Engineer: The target is a GIY-YIG domain-containing protein from candidate division Zixibacteria bacterium RBG-1: MNNWTKWIPFPKPEEIRQIEAPKDFGVYQLRNTRTNEYVLFGIGGNLNERMKSLMPKPYGIGTRNNTEKREYVLANHKDIKYRITSTQNREEAKRIEENLKAQNNHIFNT

The starting design is an 86-residue minibinder: SLEEIAAVKAEMKAVEKERRAFNRKASATDKMIEELKASGIGPKKVAKLEDAHEVHKAETSEKFDDQLEVLYKRLKKLEKEEAALQ

Modelled complex:
């Protein structure tokens, strides 16, 4: 059984580097509470580092080619909540990610 | 083959071990940087150090994630091929 956190407010852009997330394997999911839409999901072996890339520079860090996602998050951050679940390894995280993708109900469903 | 599957799993475990070791070192550096910021000494130099460290963490984290994704895809292909022989 997946052990998701509560839905947590997404940090302001200038606070993204202090985002609360595990520094180990896990899955994250974002929801827009104003529109009641699931936004995006992802995995990483350091979830904390992975989630810092969800904001564009100068706020966030990373080289991933996800400009549309970052622009959405910047524009909508006040309405976004996120949740996470820690996993023991990448295989667990990947299975959860695949289940989320199969729901086909996220704005960015990749 | 079952041997190839085992080899890929072993390689993934080695990369995961490397990632966890890096994460531990990075966390120690995070703590050191927080202590430097609290000291108030050389704030511009500390900010540059923090920025370089954050970039290094991001690049290294992406490298590990990319390595594991390649191995994961290879593992799934091998597992599918093995299941078809059953």
């Amino acid at each position: 059984m997946n052990n998701w956190t509560k839905w947590i407010p997404f940090p302001k852009p200038e606070e993204i580097r202090q985002i609360e997330a595990p520094k180990d394997f896990g899955v994250y999911q974002l929801r827009n509470t104003r529109t009641n839409e699931y936004v995006l999901f992802g995995i990483g072996g350091n979830l904390n580092e992975r989630m810092k890339s969800l904001m564009p520079k100068p706020y966030g860090i990373g080289t991933r080619n996800n400009t549309e996602k970052r622009e959405y998050v910047l524009a909508n951050h006040k309405d976004i909540k996120y949740r996470i679940t820690s996993t023991q390894n990448r295989e667990e995280a990947k299975r959860i990610e695949e289940n989320l993708k199969a729901q086909n109900n996220h704005i960015f469903n990749t | 083959s079952l041997e190839e599957i085992a080899a890929v799993k072993a390689e993934m475990k080695a990369v995961e071990k490397e990632r966890r070791a890096f994460n531990r070192k990075a966390s120690a550096t995070d703590k050191m940087i927080e202590e430097l910021k609290a000291s108030g000494i050389g704030p511009k130099k500390v900010a540059k150090l923090e920025d370089a460290h954050e970039v290094h963490k991001a690049e290294t984290s992406e490298k590990f994630d990319d390595q594991l994704e390649v191995l994961y895809k290879r593992l799934k292909k091998l597992e599918k091929e093995e299941a078809a022989l059953q």

How does it sit?

Analyst: Two helices meet the target. On the first, E16 rests against target F25, R19 against target G45, and D30 pairs with target K23. On the second, E62 grips the target's G62–R64 loop, D65 hydrogen-bonds to the target's G45 backbone, and D51, E54, D66 and E69 pair with basic target residues. All structures and binding effects here are computed, not measured, and may be mistaken.

Engineer: Which binds more tightly, the starting design or its D65->S mutant on the second helix?

Analyst: The starting design, by a wide predicted margin. Aspartate hydrogen-bonds to the backbone of target G45, whereas with serine the binder has no reliable placement. The shorter, uncharged side chain may be unable to hold that anchor.

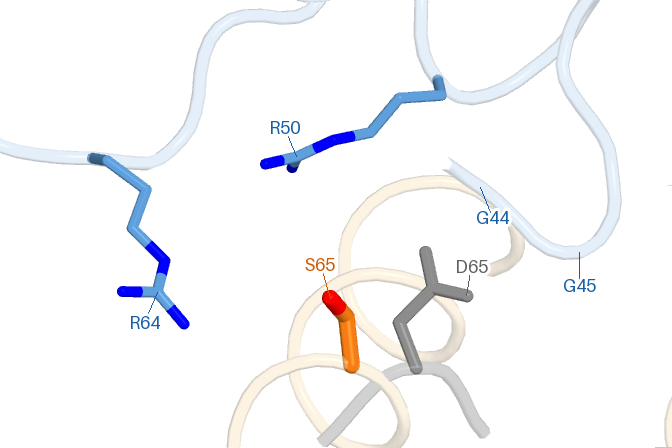
D65->S near target G45 and R50, with the old side chain gray, the new one orange and target residues blue. The close-ups each come from a single predicted structure, whose polar contacts are dashed; the text follows the consensus of the predictions, so the two can differ.

Engineer: What is the net effect of E62->N on the same helix?

Analyst: None is predicted. Glutamate's hydrogen bonds to target T63 and R64 give way to one from asparagine to target R50, and binder D66 switches from target R64 to R50. The new contacts may offset the old.

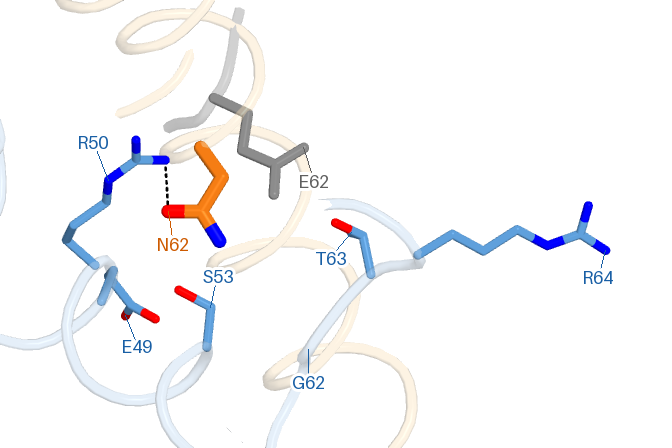
E62->N beside target R50, T63 and R64.

Engineer: Does D51->E, earlier in that helix, damage binding?

Analyst: No, predicted binding improves greatly, and this becomes the parent sequence. Either acid pairs with target R17, but now binder R19 also hydrogen-bonds to the target's G45 backbone, and binder D65 pairs with target R50. The extra methylene may preserve the salt bridge while letting the helices settle better.

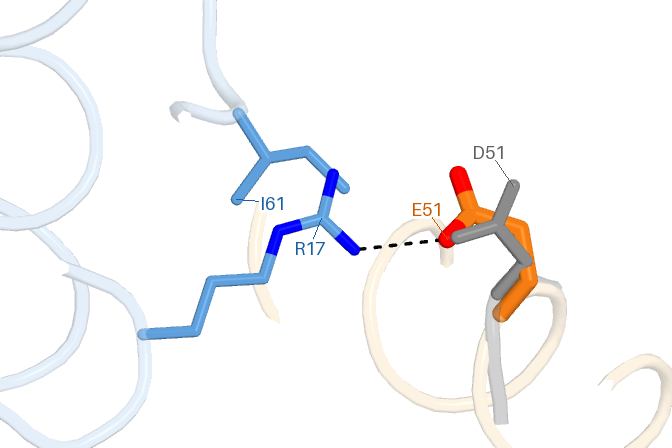
D51->E with target R17 and I61.

Engineer: Is the E54->I mutant, one turn along, expected to bind more strongly?

Analyst: No, it appears weaker. Glutamate pairs with target K52, although it lies close to the like charge of target E49. Isoleucine only grazes them, and binder R19 and N23 lose backbone hydrogen bonds to the target. The salt bridge seems worth more than relief from the repulsion.

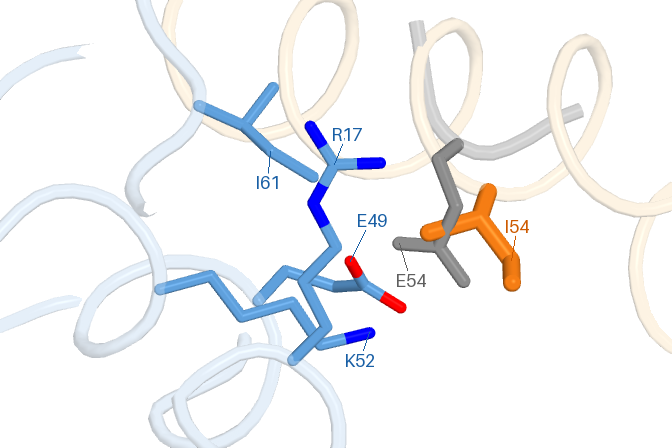
E54->I among target E49, K52 and I61.

Engineer: Between R20->I on the first helix and the parent sequence, which binds better?

Analyst: The parent sequence, by prediction. Arginine merely brushes target D24, and isoleucine makes no lasting contact. Neighboring R19 and N23 also lose target contacts, so the cost may be indirect, perhaps from a branched side chain shifting this stretch of helix.

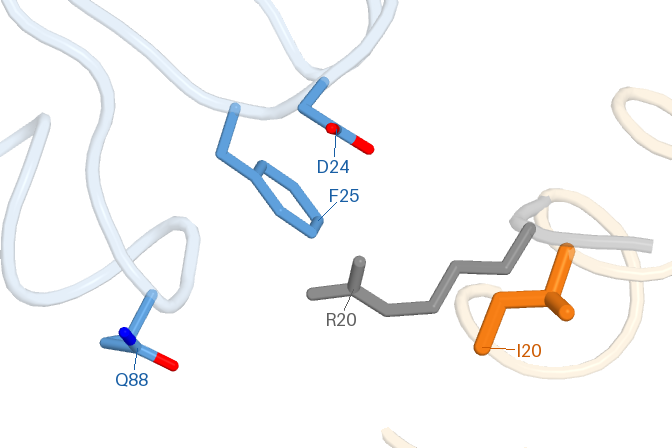
R20->I near target D24, F25 and Q88.

Engineer: What does D65->Y do to binding overall?

Analyst: It brings a large predicted loss. Tyrosine lies against target I43 and hydrogen-bonds to target R50, but gives up aspartate's bond to the G45 backbone and its charge pairing with R50. Binder N23 loses hydrogen bonds too. A bulky ring apparently cannot replace the compact acid.

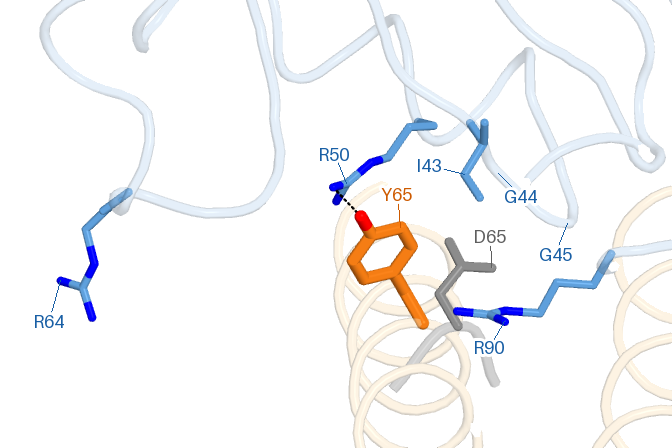
D65->Y with target I43, G45 and R50.

Engineer: Does L85->K, at the end of the second helix, harm binding?

Analyst: No, predicted binding holds steady. Neither residue keeps contact with the target. Binder E16 gains contact with target N89, and binder D65 with target R90, without evident benefit.

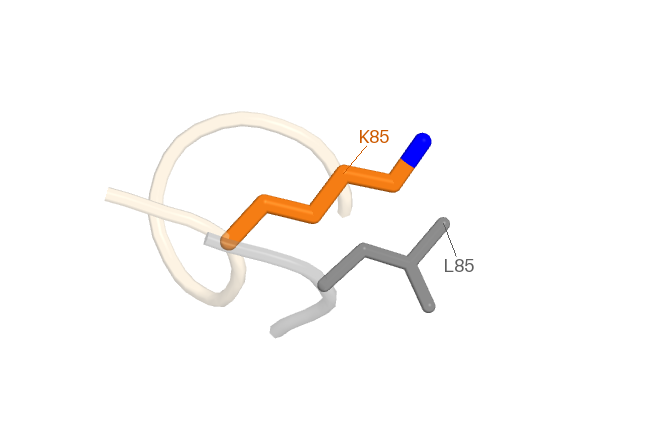
L85->K, with no target residue near enough to draw.

Engineer: Should H56->Y, midway along that helix, bind more strongly?

Analyst: Yes, much more strongly in the prediction, and it joins E51 in the parent sequence. Neither side chain has a steady target contact, so direct contacts don't explain it. Elsewhere, binder E16 reaches target N89, R20 meets target F25, and N23 bonds to the target's G45 backbone as R19 lets go of it. Tyrosine may alter how the helices sit together.

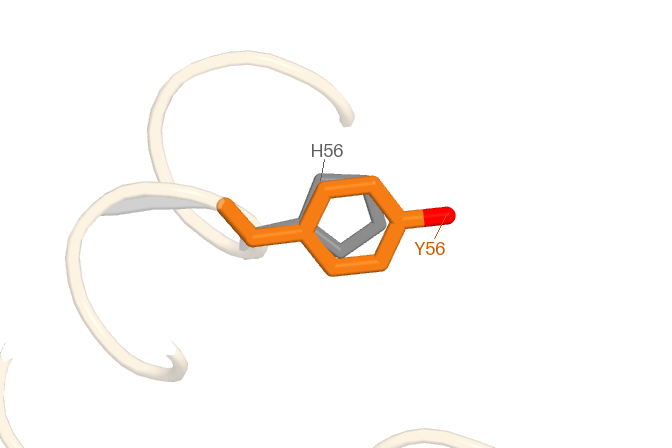
H56->Y, with no target residue close enough to show.

Engineer: Which holds the target more tightly, E16->K on the first helix or the parent sequence?

Analyst: The parent sequence is predicted to, by far. Glutamate nestles against target F25 and N89 and hydrogen-bonds to the target's R90 backbone. Lysine hardly reaches F25 or N89, and binder R20 loses its contacts too. A backbone NH can donate a hydrogen bond to a carboxylate but not to a charged lysine, which may explain the loss.

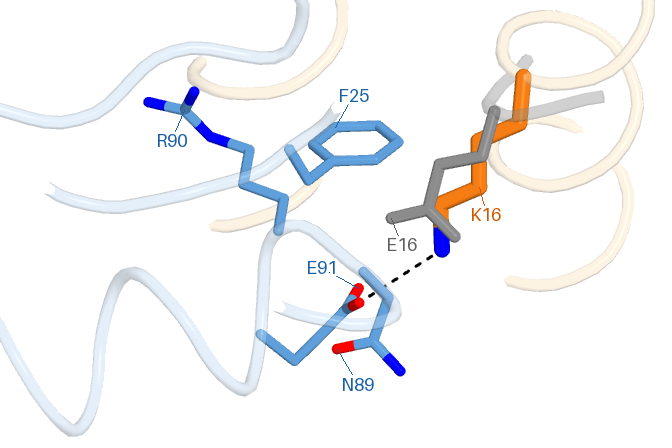
E16->K beside target F25, N89 and R90.

Engineer: And the net result of D65->I?

Analyst: A large loss in predicted binding. Isoleucine presses against target F25, G44 and G45, but its side chain cannot hydrogen-bond to the G45 backbone, and binder R20 loses its hold. Together with serine and tyrosine, this suggests the site needs aspartate's particular size and polarity.

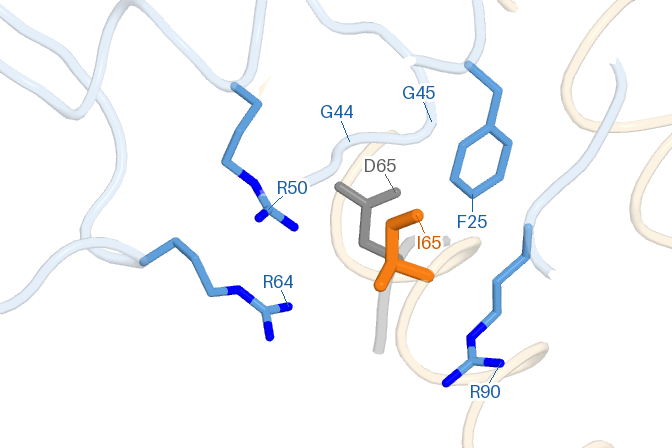
D65->I with target F25, G44 and G45.

Engineer: Does binding suffer with R19->F on the first helix?

Analyst: No, it is predicted to improve, so F19 joins E51 and Y56 in the parent sequence. Both side chains cover target F25, G45 and N46, but a flat, nonpolar ring probably suits that aromatic and backbone surface better. Binder D65 and L68 also gain contacts with target R90.

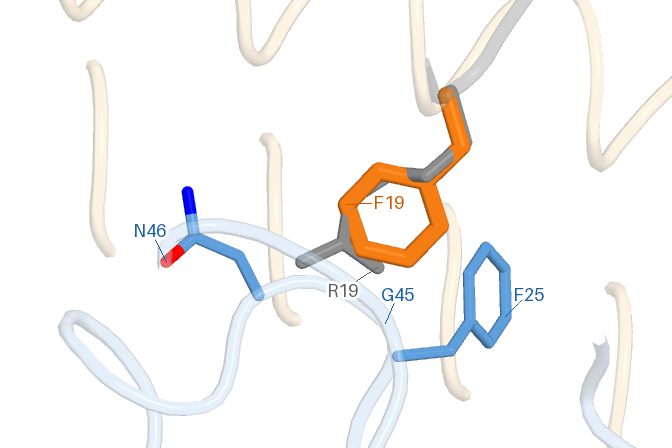
R19->F against target F25, G45 and N46.

Engineer: Is E69->G on the second helix predicted to bind more strongly?

Analyst: No, it appears comparable. Glutamate's salt bridges to target R90 and K94 disappear, as does binder D65's to R90. These pairs may add little because water competes for the charges.

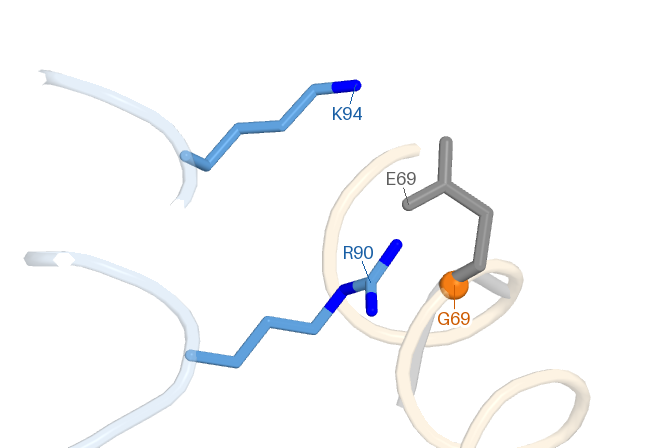
E69->G near target R90 and K94.

Engineer: How does E69->A compare with the parent sequence?

Analyst: They look equivalent in the prediction. The same salt bridges go, along with binder Y72's hydrogen bond to target E98. Alanine favors helices more than glycine does, yet that makes no evident difference.

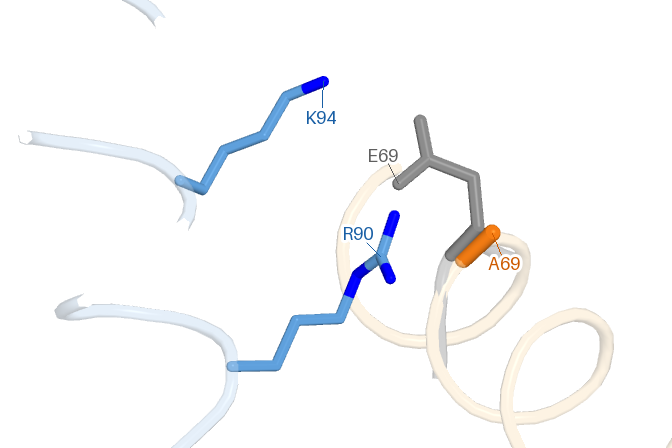
E69->A near target R90 and K94.

Engineer: What is the net effect of S27->D on the first helix?

Analyst: No predicted change. Serine's hydrogen bond to target K23 becomes a salt bridge. Binder D30 already pairs with that lysine, so another acid may be redundant.

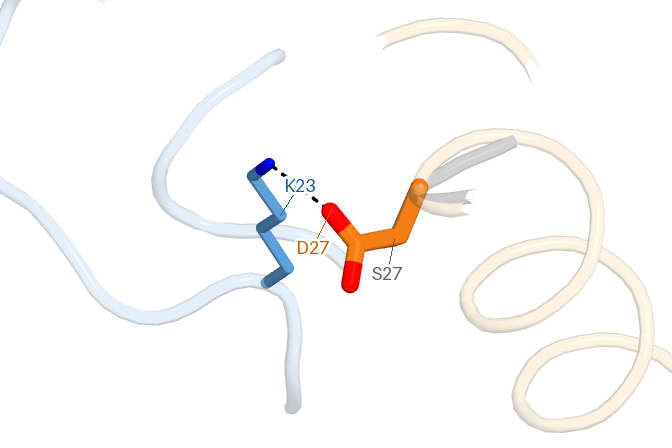
S27->D beside target K23.

Engineer: Does S61->G on the second helix weaken binding?

Analyst: No, modelled binding is stable. Serine only skims target N46 and E49, so glycine has little contact to forfeit.

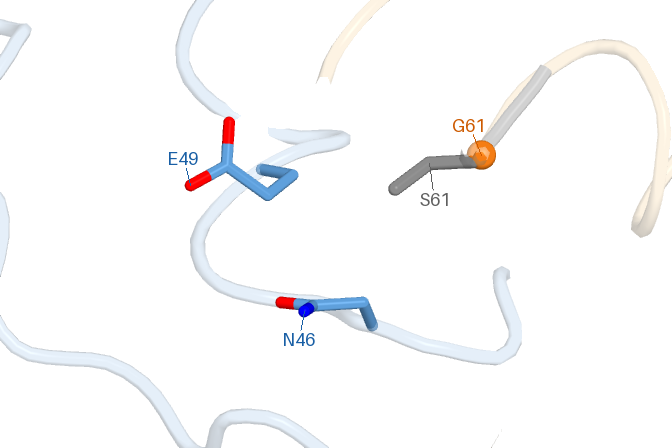
S61->G near target N46 and E49.

Engineer: Is stronger binding expected from E62->Q, next door?

Analyst: No, it looks similar. Glutamine drops glutamate's hydrogen bonds to the target loop and just grazes T63. Since asparagine is also tolerated, that extensive network seems to matter less than it looks.

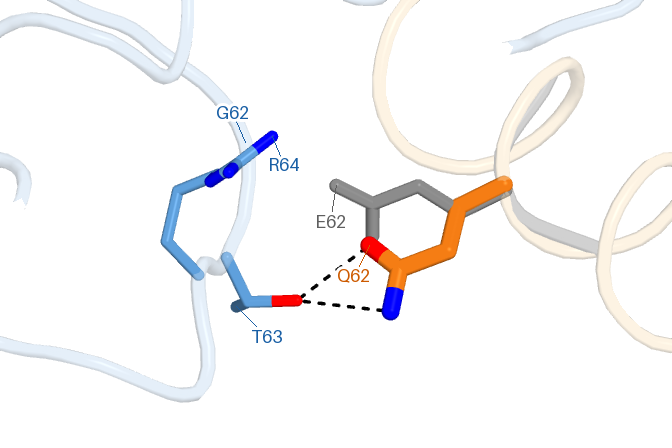
E62->Q with target G62, T63 and R64.

Engineer: Which binds more tightly, the R20->Y mutant or the parent sequence?

Analyst: Neither, by prediction. In this parent sequence, arginine pairs with target D24, leans on F25 and hydrogen-bonds to the Q88 backbone. Tyrosine keeps the contacts with F25 and Q88, suggesting the charge is dispensable.

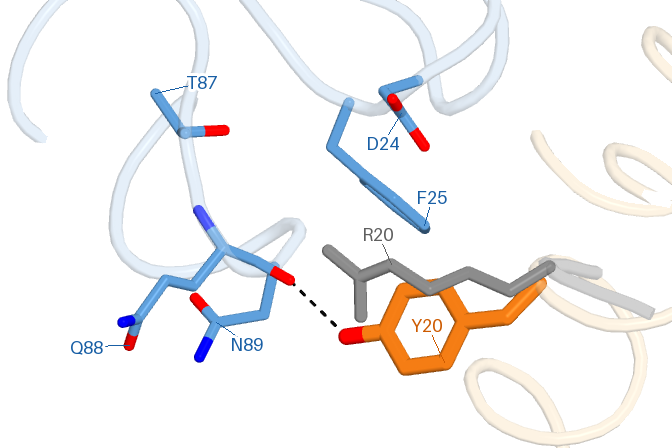
R20->Y among target D24, F25 and Q88.

Engineer: What does R20->K do on balance?

Analyst: It leaves predicted binding about the same. Lysine also keeps target F25 and Q88 while losing D24. Reach and a hydrogen-bond donor may be what count. Isoleucine lacks both, though its comparison uses an earlier parent sequence.

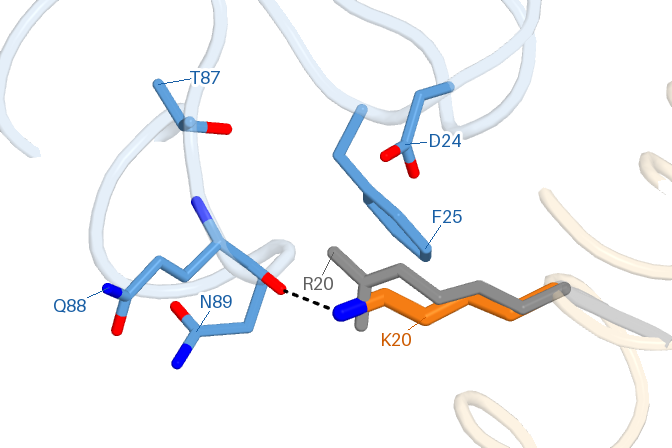
R20->K among target D24, F25 and Q88.

Engineer: Which design is best overall?

Analyst: The one carrying D51->E, H56->Y and R19->F. It has a confidently modelled interface and is predicted to bind far better than the start: SLEEIAAVKAEMKAVEKEFRAFNRKASATDKMIEELKASGIGPKKVAKLEEAHEVYKAETSEKFDDQLEVLYKRLKKLEKEEAALQ

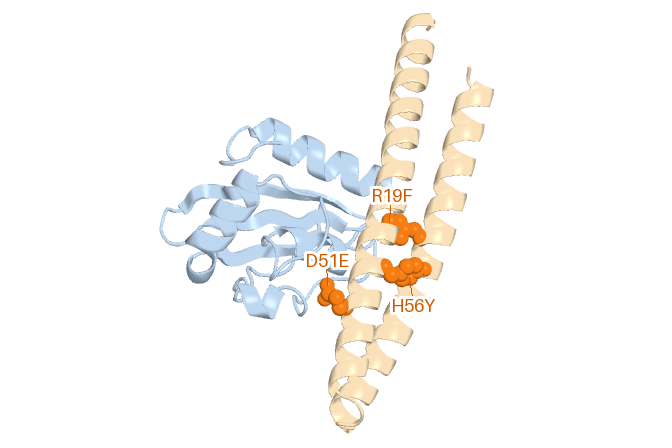
The final complex, with the target pale blue, the binder pale orange and the substituted side chains as orange spheres.

Engineer: What does this target want from a binder?

Analyst: The predictions favor acids that meet the target's backbone: binder D65 at G45 and E16 at R90. They favor an aromatic ring at binder 19 over target F25, G45 and N46, and a long hydrogen-bond donor at 20 reaching target F25 and Q88. Glutamates suit binder 51 and 54, facing target R17 and K52, while tyrosine at 56 seems to help indirectly. Binder positions 27, 61, 62, 69 and 85 tolerate the substitutions tried, so a salt bridge alone doesn't make a position important. The predictions argue against serine, tyrosine or isoleucine at 65, charge reversal at 16, and isoleucine at 20 or 54.